Biochemist: This site on HesB, an Fe-S cluster assembly protein from Actinomycetes, mixes greasy side chains with charges and backbone groups that need hydrogen-bond partners. How can an antibody satisfy them all?

The target sequence is: MLDITHAASAVIAGLAGDADGDDGGLRIGWSERDGVRAITLAVPARPAAHDEVLLAPSGGRVFVAPDAARHLRGKLLDVRMDVDGQFRFAINHRL

The starting Fv, numbered sequentially along each chain, is: VH: QVQLVQSGAEVKKPGASVKVSCKAFGYNFTSYIIHWVRQAPGQGLEWVGWINTLLGVTKYAQKFQGRVTMTRDTSISTAYMELSRLRSDDTAVYYCARIRILTPHLKMDVWGQGTMVTVSS VL: DIQMTQSPSSVSASVGDRVTIACRASQDISNKLNWYQQRPGKAPQLLIYAASTLQSGVPSRFSGSGSGTDFTLTINSLQPEDFATYYCQQTDRLPYTFGGGTKLEIK

Predicted complex (target, then binder):
Amino acid sequence: MLDITHAASAVIAGLAGDADGDDGGLRIGWSERDGVRAITLAVPARPAAHDEVLLAPSGGRVFVAPDAARHLRGKLLDVRMDVDGQFRFAINHRL
Amino acid sequence: QVQLVQSGAEVKKPGASVKVSCKAFGYNFTSYIIHWVRQAPGQGLEWVGWINTLLGVTKYAQKFQGRVTMTRDTSISTAYMELSRLRSDDTAVYYCARIRILTPHLKMDVWGQGTMVTVSS
Amino acid sequence: DIQMTQSPSSVSASVGDRVTIACRASQDISNKLNWYQQRPGKAPQLLIYAASTLQSGVPSRFSGSGSGTDFTLTINSLQPEDFATYYCQQTDRLPYTFGGGTKLEIK
Repeated sequence: MLDITHAASAVIAGLAGDADGDDGGLRIGWSERDGVRAITLAVPARPAAHDEVLLAPSGGRVFVAPDAARHLRGKLLDVRMDVDGQFRFAINHRL
Repeated sequence: QVQLVQSGAEVKKPGASVKVSCKAFGYNFTSYIIHWVRQAPGQGLEWVGWINTLLGVTKYAQKFQGRVTMTRDTSISTAYMELSRLRSDDTAVYYCARIRILTPHLKMDVWGQGTMVTVSS
Repeated sequence: DIQMTQSPSSVSASVGDRVTIACRASQDISNKLNWYQQRPGKAPQLLIYAASTLQSGVPSRFSGSGSGTDFTLTINSLQPEDFATYYCQQTDRLPYTFGGGTKLEIK
């Protein structure tokens, strides 16, 4: 359902080593605050109870909150590096 | 405990090069960008550049472009800064400092102890 | 590049005093302003980030305020160990420039 780019997978794998116990990754959640509905991203993160666990193509783990899953159909998780050397993850519509 | 430990003081002649090391302890080295900052005697702090330790990508302040090279060795959790064609106004203490990758707040929360580089004829 | 101007360049005060240090950015930097303390012969240490958030382990007598272009570091009830130089730094855009520093001398 959610597609994950090779680049995003590699970055998640590289950063998840910060989490002891080998179960760290990127978490996708859902927020409904003050009438604003949005997918949320946290990395590094650990899974919450009842998260779906996706194993990304190049390693790394993606945790999907139960209330986020239906919003991810036809979506792509990608990453870029900004001029400050920081990574920026995004979820985009897959064409 | 979390710390950055730098190589010892260096005395160089003009025209030489210096390579300063910065070894990380107590944290995941590839989760932080290493920044280099220098301080001339009695002067303020000057940003030199950064290295993204996960990918090895670098960026340098314009005044150092062409004279500075930043590298890292992830197998020993160590970052390096090499400054070439030294001149007397490069005399300074050189610091490494870390900024966490994927942070909402950019902050240099841990600094190395500094490496004095003296350039004299 | 964003220029960071600190004032005063130095200040003398007594133990127990309240000291205020100003930092001005040449452009709007939102709240992306850090404060560092540097004791003589030592590396800088982070005091405050995001203009007003105290770094873990920093005494509560330190506080920061401001946004946009004008920022202030305040030290309440000055202690002998606060003898140091203080630097602001903007982190809104590269290069992450520092202020010129404020040297605090304890009488």

Structural biologist: The structures and binding effects are all computed, not measured, and may be mistaken.

Biochemist: What does heavy-chain Ile101→Ala do?

Structural biologist: This CDR-H3 isoleucine rests against target Leu15 and Phe87. The variant is predicted to bind better and becomes the template for further substitutions. Alanine gives up Leu15 but still touches Phe87, and their backbones now hydrogen-bond. A small side chain probably lets the loop settle against the target's strand.

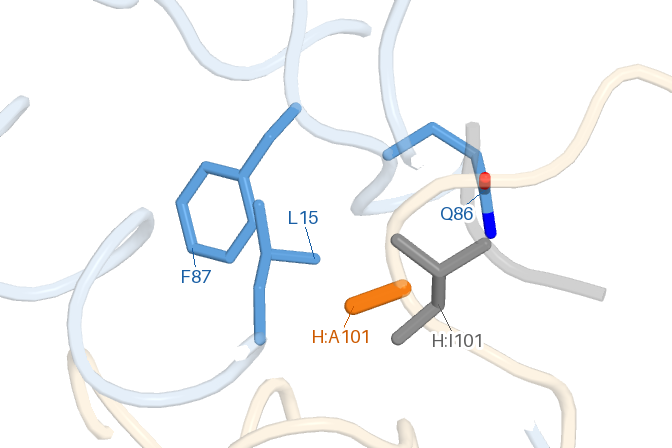
Heavy-chain Ile101→Ala is shown with the old side chain gray, the new one orange, and target Leu15, Gln86 and Phe87 blue. These views use one predicted model apiece and draw its polar contacts as dashes; the text follows the consensus of the predictions, so the two can differ.

Biochemist: And heavy-chain Asn52→Met?

Structural biologist: In CDR-H2, Asn52 touches target Met81 and Phe87 and hydrogen-bonds to the Gly85 backbone. Predicted binding is worse. Methionine keeps both nonpolar contacts but lacks the hydrogen bond, which suggests that the asparagine's amide matters.

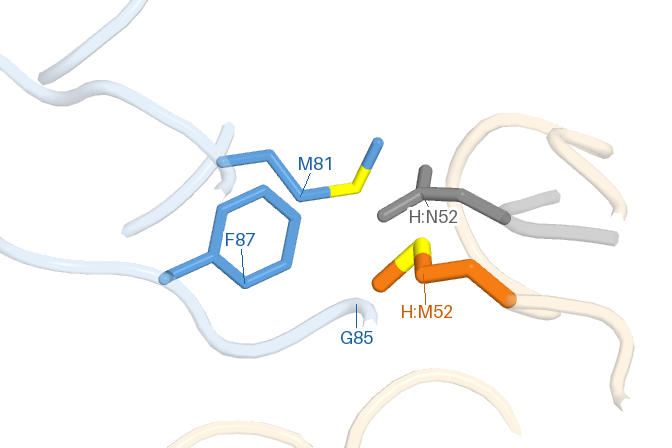
Heavy-chain Asn52→Met appears with target Met81, Gly85 and Phe87.

Biochemist: What about heavy-chain Leu106→Thr?

Structural biologist: This CDR-H3 leucine lies against target Asp84 and Gln86. The variant is predicted to bind about as well, so the template keeps leucine. Threonine hydrogen-bonds to Gln86, perhaps offsetting the lost packing.

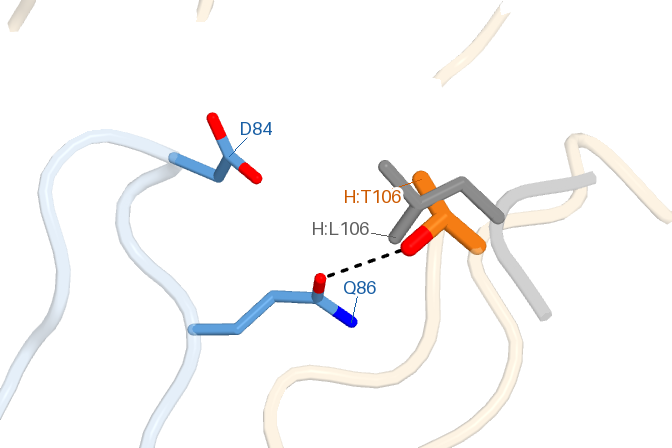
Heavy-chain Leu106→Thr appears with target Asp84 and Gln86.

Biochemist: How does heavy-chain Trp50→Val fare?

Structural biologist: The CDR-H2 tryptophan spans target Met81, Val83, Asp84 and Gly85. By the model, the variant is far less likely to bind. No reliable arrangement of the complex emerges, so I can only infer that valine cannot replace the broad ring.

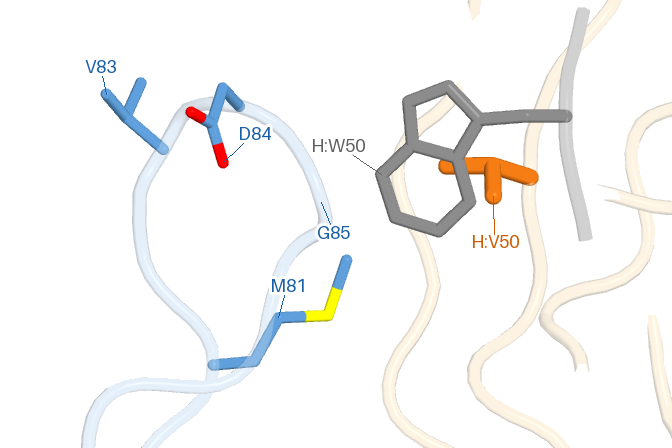
Heavy-chain Trp50→Val is drawn with target Met81, Val83, Asp84 and Gly85.

Biochemist: And heavy-chain Arg100→Asn?

Structural biologist: This CDR-H3 arginine forms a salt bridge with target Asp18, while its backbone hydrogen-bonds to Gln86. The variant is predicted to bind better and becomes the template. The backbone bond survives without the salt bridge, and heavy-chain Thr30 and Leu54 take over from Ser31 in contacting target Gly14. These contacts do not clearly explain the gain.

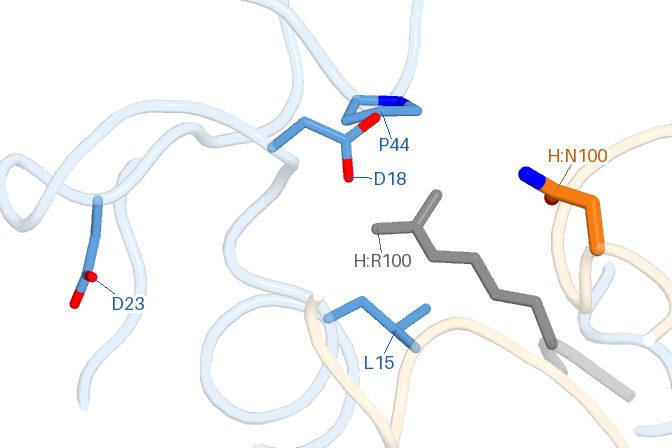
Heavy-chain Arg100→Asn appears with target Leu15, Asp18, Asp23 and Pro44.

Biochemist: What happens with heavy-chain Trp50→Leu?

Structural biologist: In this template, the ring covers target Asp84 and Gly85. Leucine makes predicted binding much worse. It only grazes Asp84, and hydrogen bonds from heavy-chain Thr30 and Thr103 disappear. Being hydrophobic is apparently not enough here.

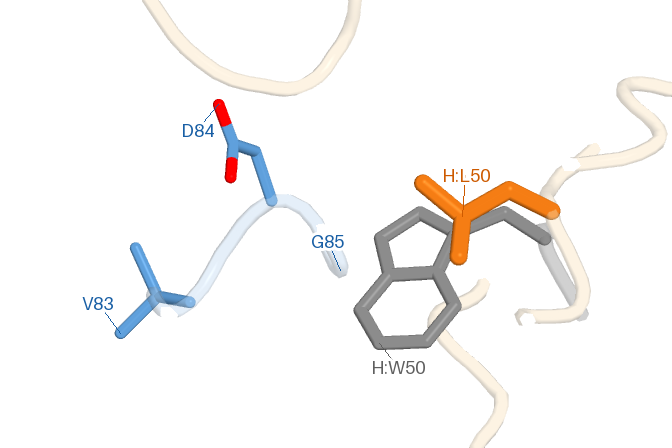
Heavy-chain Trp50→Leu appears with target Val83, Asp84 and Gly85.

Biochemist: And heavy-chain Ala101→Lys?

Structural biologist: Alanine touches target Phe87 and pairs with its backbone. The lysine variant is predicted to bind worse. It keeps both interactions and reaches target Val11, but contacts elsewhere with Gly14 and Val43 are lost. A long, charged side chain probably fits poorly among these nonpolar residues.

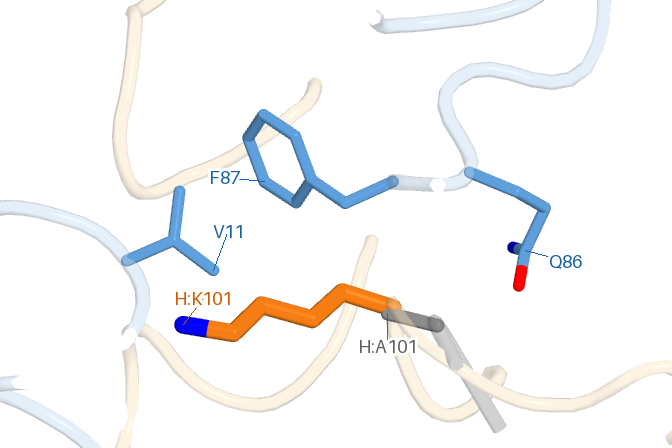
Heavy-chain Ala101→Lys is drawn with target Val11, Gln86 and Phe87.

Biochemist: What about heavy-chain Thr30→Trp?

Structural biologist: This CDR-H1 threonine hydrogen-bonds to the backbone of Gly14 in a target helix. The model makes binding less likely. Tryptophan loses that bond and merely brushes target Ala10, Gly14 and Phe87, so its bulk seems to offer little in return.

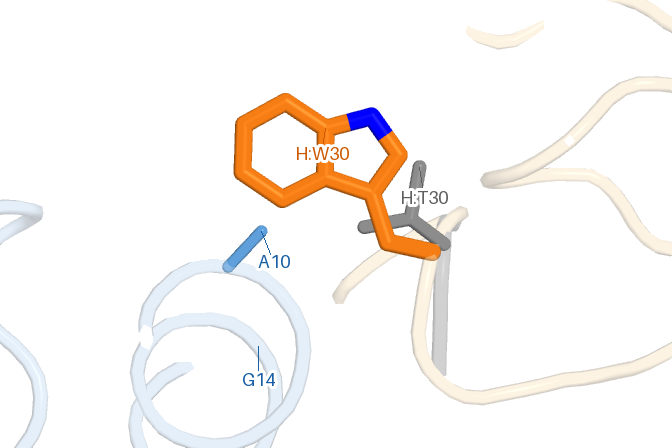
Heavy-chain Thr30→Trp appears with target Ala10 and Gly14, the old binder overlaid on the new pose.

Biochemist: And heavy-chain Ile33→Phe?

Structural biologist: Ile33, also in CDR-H1, sits against target Gly85 and Gln86. The variant is predicted to bind far worse. The model cannot place it with confidence, leaving no contacts to interpret, but the ring may be too large so near the target's backbone.

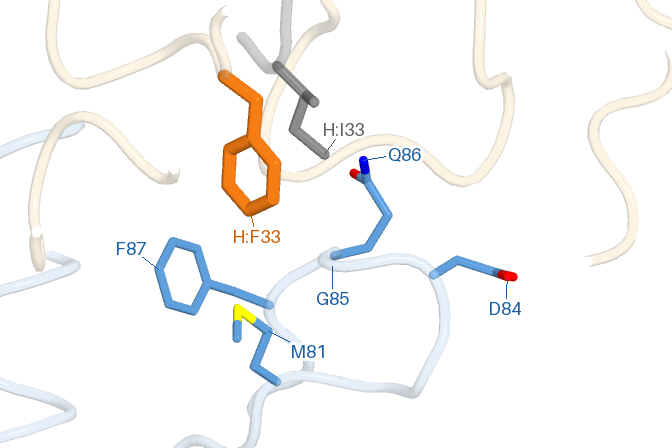
Heavy-chain Ile33→Phe appears with target Met81, Asp84, Gly85, Gln86 and Phe87.

Biochemist: How does heavy-chain Leu102→Val fare?

Structural biologist: This CDR-H3 leucine meets target Leu15, Val43, Pro44 and Phe87. By the model, the variant is more likely to bind, and it becomes the template. Valine retains Leu15 and Val43, its backbone hydrogen-bonds to target Arg88, and heavy-chain Thr103 picks up Pro44. The gain may come from a better-seated loop backbone.

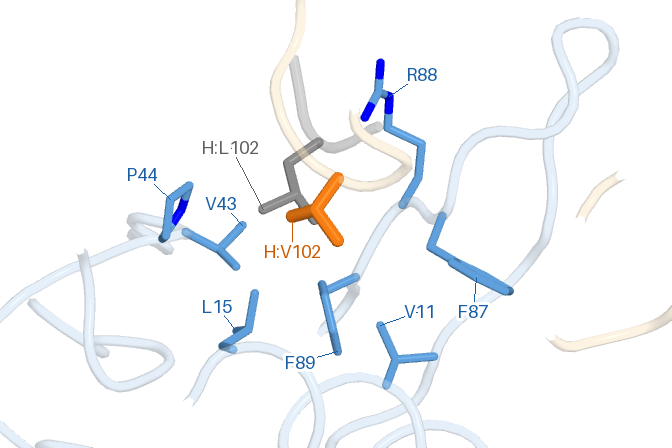
Heavy-chain Leu102→Val appears with target residues including Leu15, Val43, Pro44, Phe87 and Arg88.

Biochemist: And next door, heavy-chain Thr103→Leu?

Structural biologist: Threonine touches target Pro44 and bonds through its backbone to Gln86. Binding is predicted to be worse. Leucine preserves both, although heavy-chain Ser31 loses its hydrogen bond to target Gly14. The local contacts leave the decline unexplained.

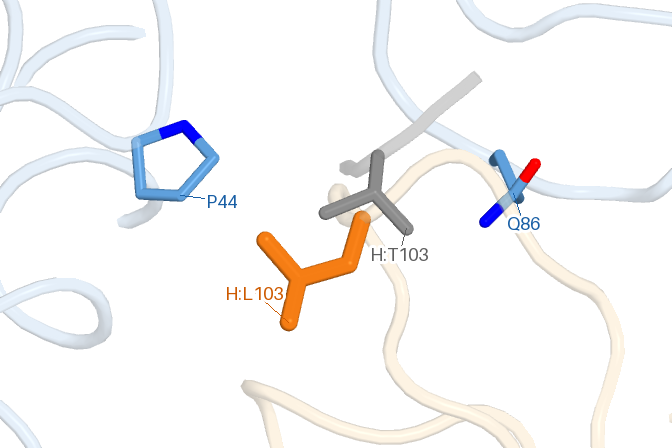
Heavy-chain Thr103→Leu is drawn with target Pro44 and Gln86.

Biochemist: What does heavy-chain Leu55→Arg do?

Structural biologist: This CDR-H2 leucine nestles against target Met81 and Phe87. The model finds the variant far less likely to bind. Arginine leaves both and hydrogen-bonds to the backbone of target Val79, which probably cannot repay the lost hydrophobic contact.

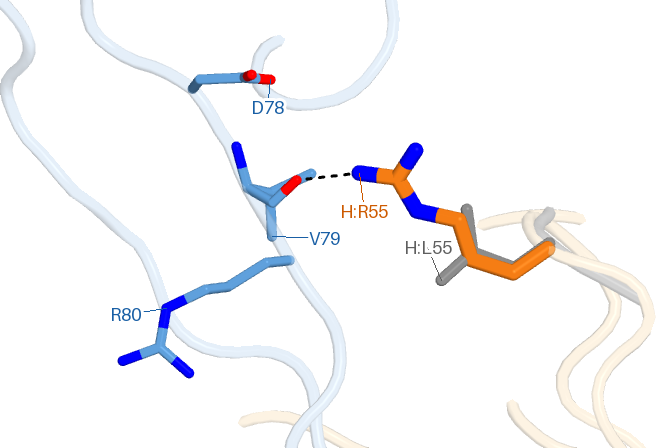
Heavy-chain Leu55→Arg appears with target Asp78, Val79 and Arg80, the old binder overlaid on the new pose.

Biochemist: And heavy-chain Val102→Phe?

Structural biologist: Valine contacts target Leu15 and Val43, with its backbone bonded to Arg88. Predicted binding is essentially unchanged, so valine stays. Phenylalanine keeps those interactions and adds target Val11, Phe87 and Phe89. The Arg88 bond, which leucine lacks, may matter more than side-chain size.

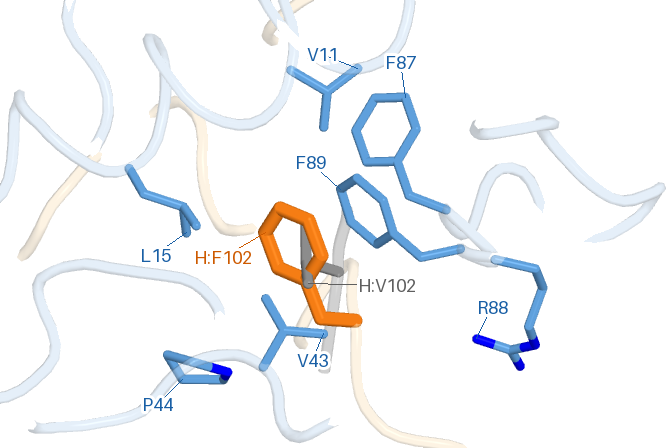
Heavy-chain Val102→Phe appears with target residues including Val11, Leu15, Val43, Phe87, Arg88 and Phe89.

Biochemist: What about light-chain Tyr96→Gln?

Structural biologist: This CDR-L3 tyrosine hydrogen-bonds to target Asp84. By the model, the variant is about equally likely to bind, and the template keeps tyrosine. Glutamine makes no lasting target contact, suggesting that this bond contributes little.

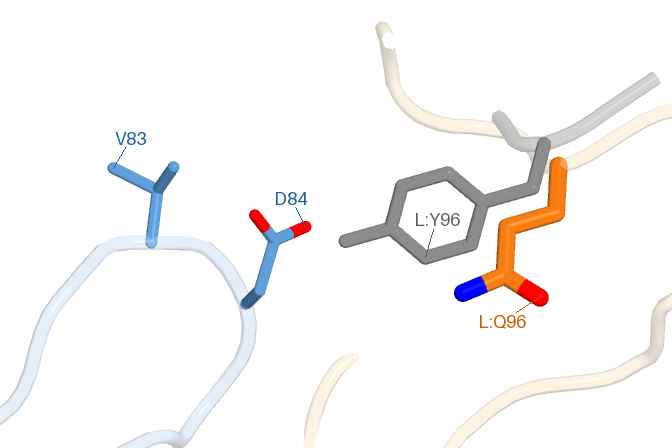
Light-chain Tyr96→Gln is drawn with target Val83 and Asp84.

Biochemist: And heavy-chain Trp50→Asn?

Structural biologist: Tryptophan here lies across target Met81, Asp84 and Gly85. The variant is predicted to bind far worse. Asparagine hydrogen-bonds to the Asp84 backbone, but the antibody shifts and heavy-chain Val102 loses its bond to target Arg88. Like valine and leucine, asparagine probably lacks the flat surface needed at position 50.

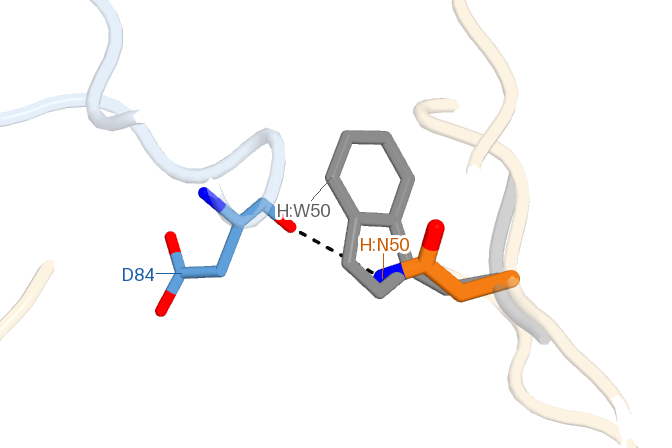
Heavy-chain Trp50→Asn appears with target Asp84, the old binder overlaid on the new pose.

Biochemist: What happens with heavy-chain Ala101→Ile?

Structural biologist: Alanine still touches target Phe87 and pairs with its backbone. Restoring isoleucine makes predicted binding much worse. Both interactions persist, so that backbone bond alone cannot explain alanine's advantage. Heavy-chain Leu55 and Thr103 lose target Met81 and Pro44, respectively, hinting that extra bulk disturbs the surrounding fit.

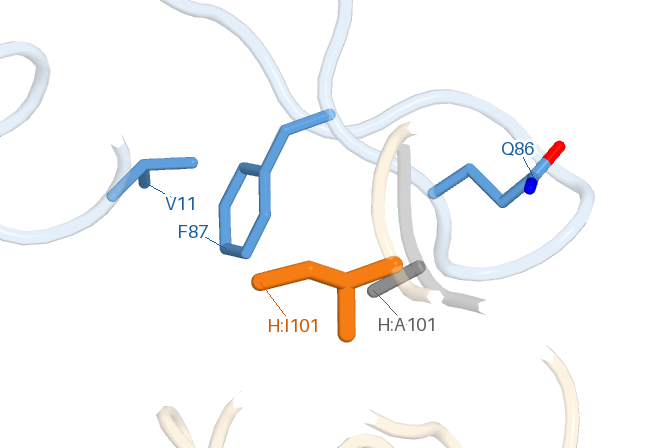
Heavy-chain Ala101→Ile appears with target Val11, Gln86 and Phe87.

Biochemist: Which design comes out best?

Structural biologist: The template with heavy-chain Ile101→Ala + Arg100→Asn + Leu102→Val. It is predicted to bind far better than the start, with moderate confidence in the modelled interface.

Its sequence is: VH: QVQLVQSGAEVKKPGASVKVSCKAFGYNFTSYIIHWVRQAPGQGLEWVGWINTLLGVTKYAQKFQGRVTMTRDTSISTAYMELSRLRSDDTAVYYCARINAVTPHLKMDVWGQGTMVTVSS VL: DIQMTQSPSSVSASVGDRVTIACRASQDISNKLNWYQQRPGKAPQLLIYAASTLQSGVPSRFSGSGSGTDFTLTINSLQPEDFATYYCQQTDRLPYTFGGGTKLEIK

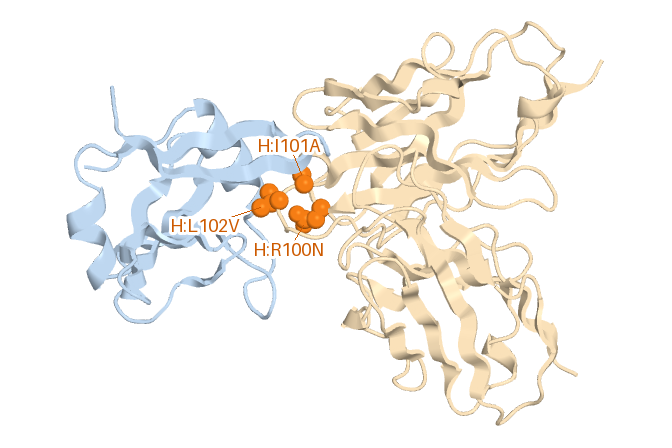
The whole complex shows the target pale blue, the binder pale orange, and side chains that differ from the start as orange spheres.

Biochemist: So what does this target want from a binder?

Structural biologist: The predictions favor a close heavy-chain fit along target Met81 through Arg88, combining nonpolar cover with backbone hydrogen bonds. In CDR-H2, that means a broad tryptophan at 50, a hydrogen-bonding asparagine at 52 and a hydrophobic leucine at 55. In CDR-H1, threonine at 30 and isoleucine at 33 are preferred to the aromatics tried.

In CDR-H3, they favor asparagine over arginine at 100, a small alanine at 101, valine or phenylalanine at 102, and threonine over leucine at 103. Heavy-chain 106 and light-chain 96 each tolerate the polar substitution tried. The changes most worth avoiding, by the model, are all in the heavy chain: shrinking Trp50, enlarging Ile33 or Ala101, and putting arginine where Leu55 covers the target's Met81 and Phe87.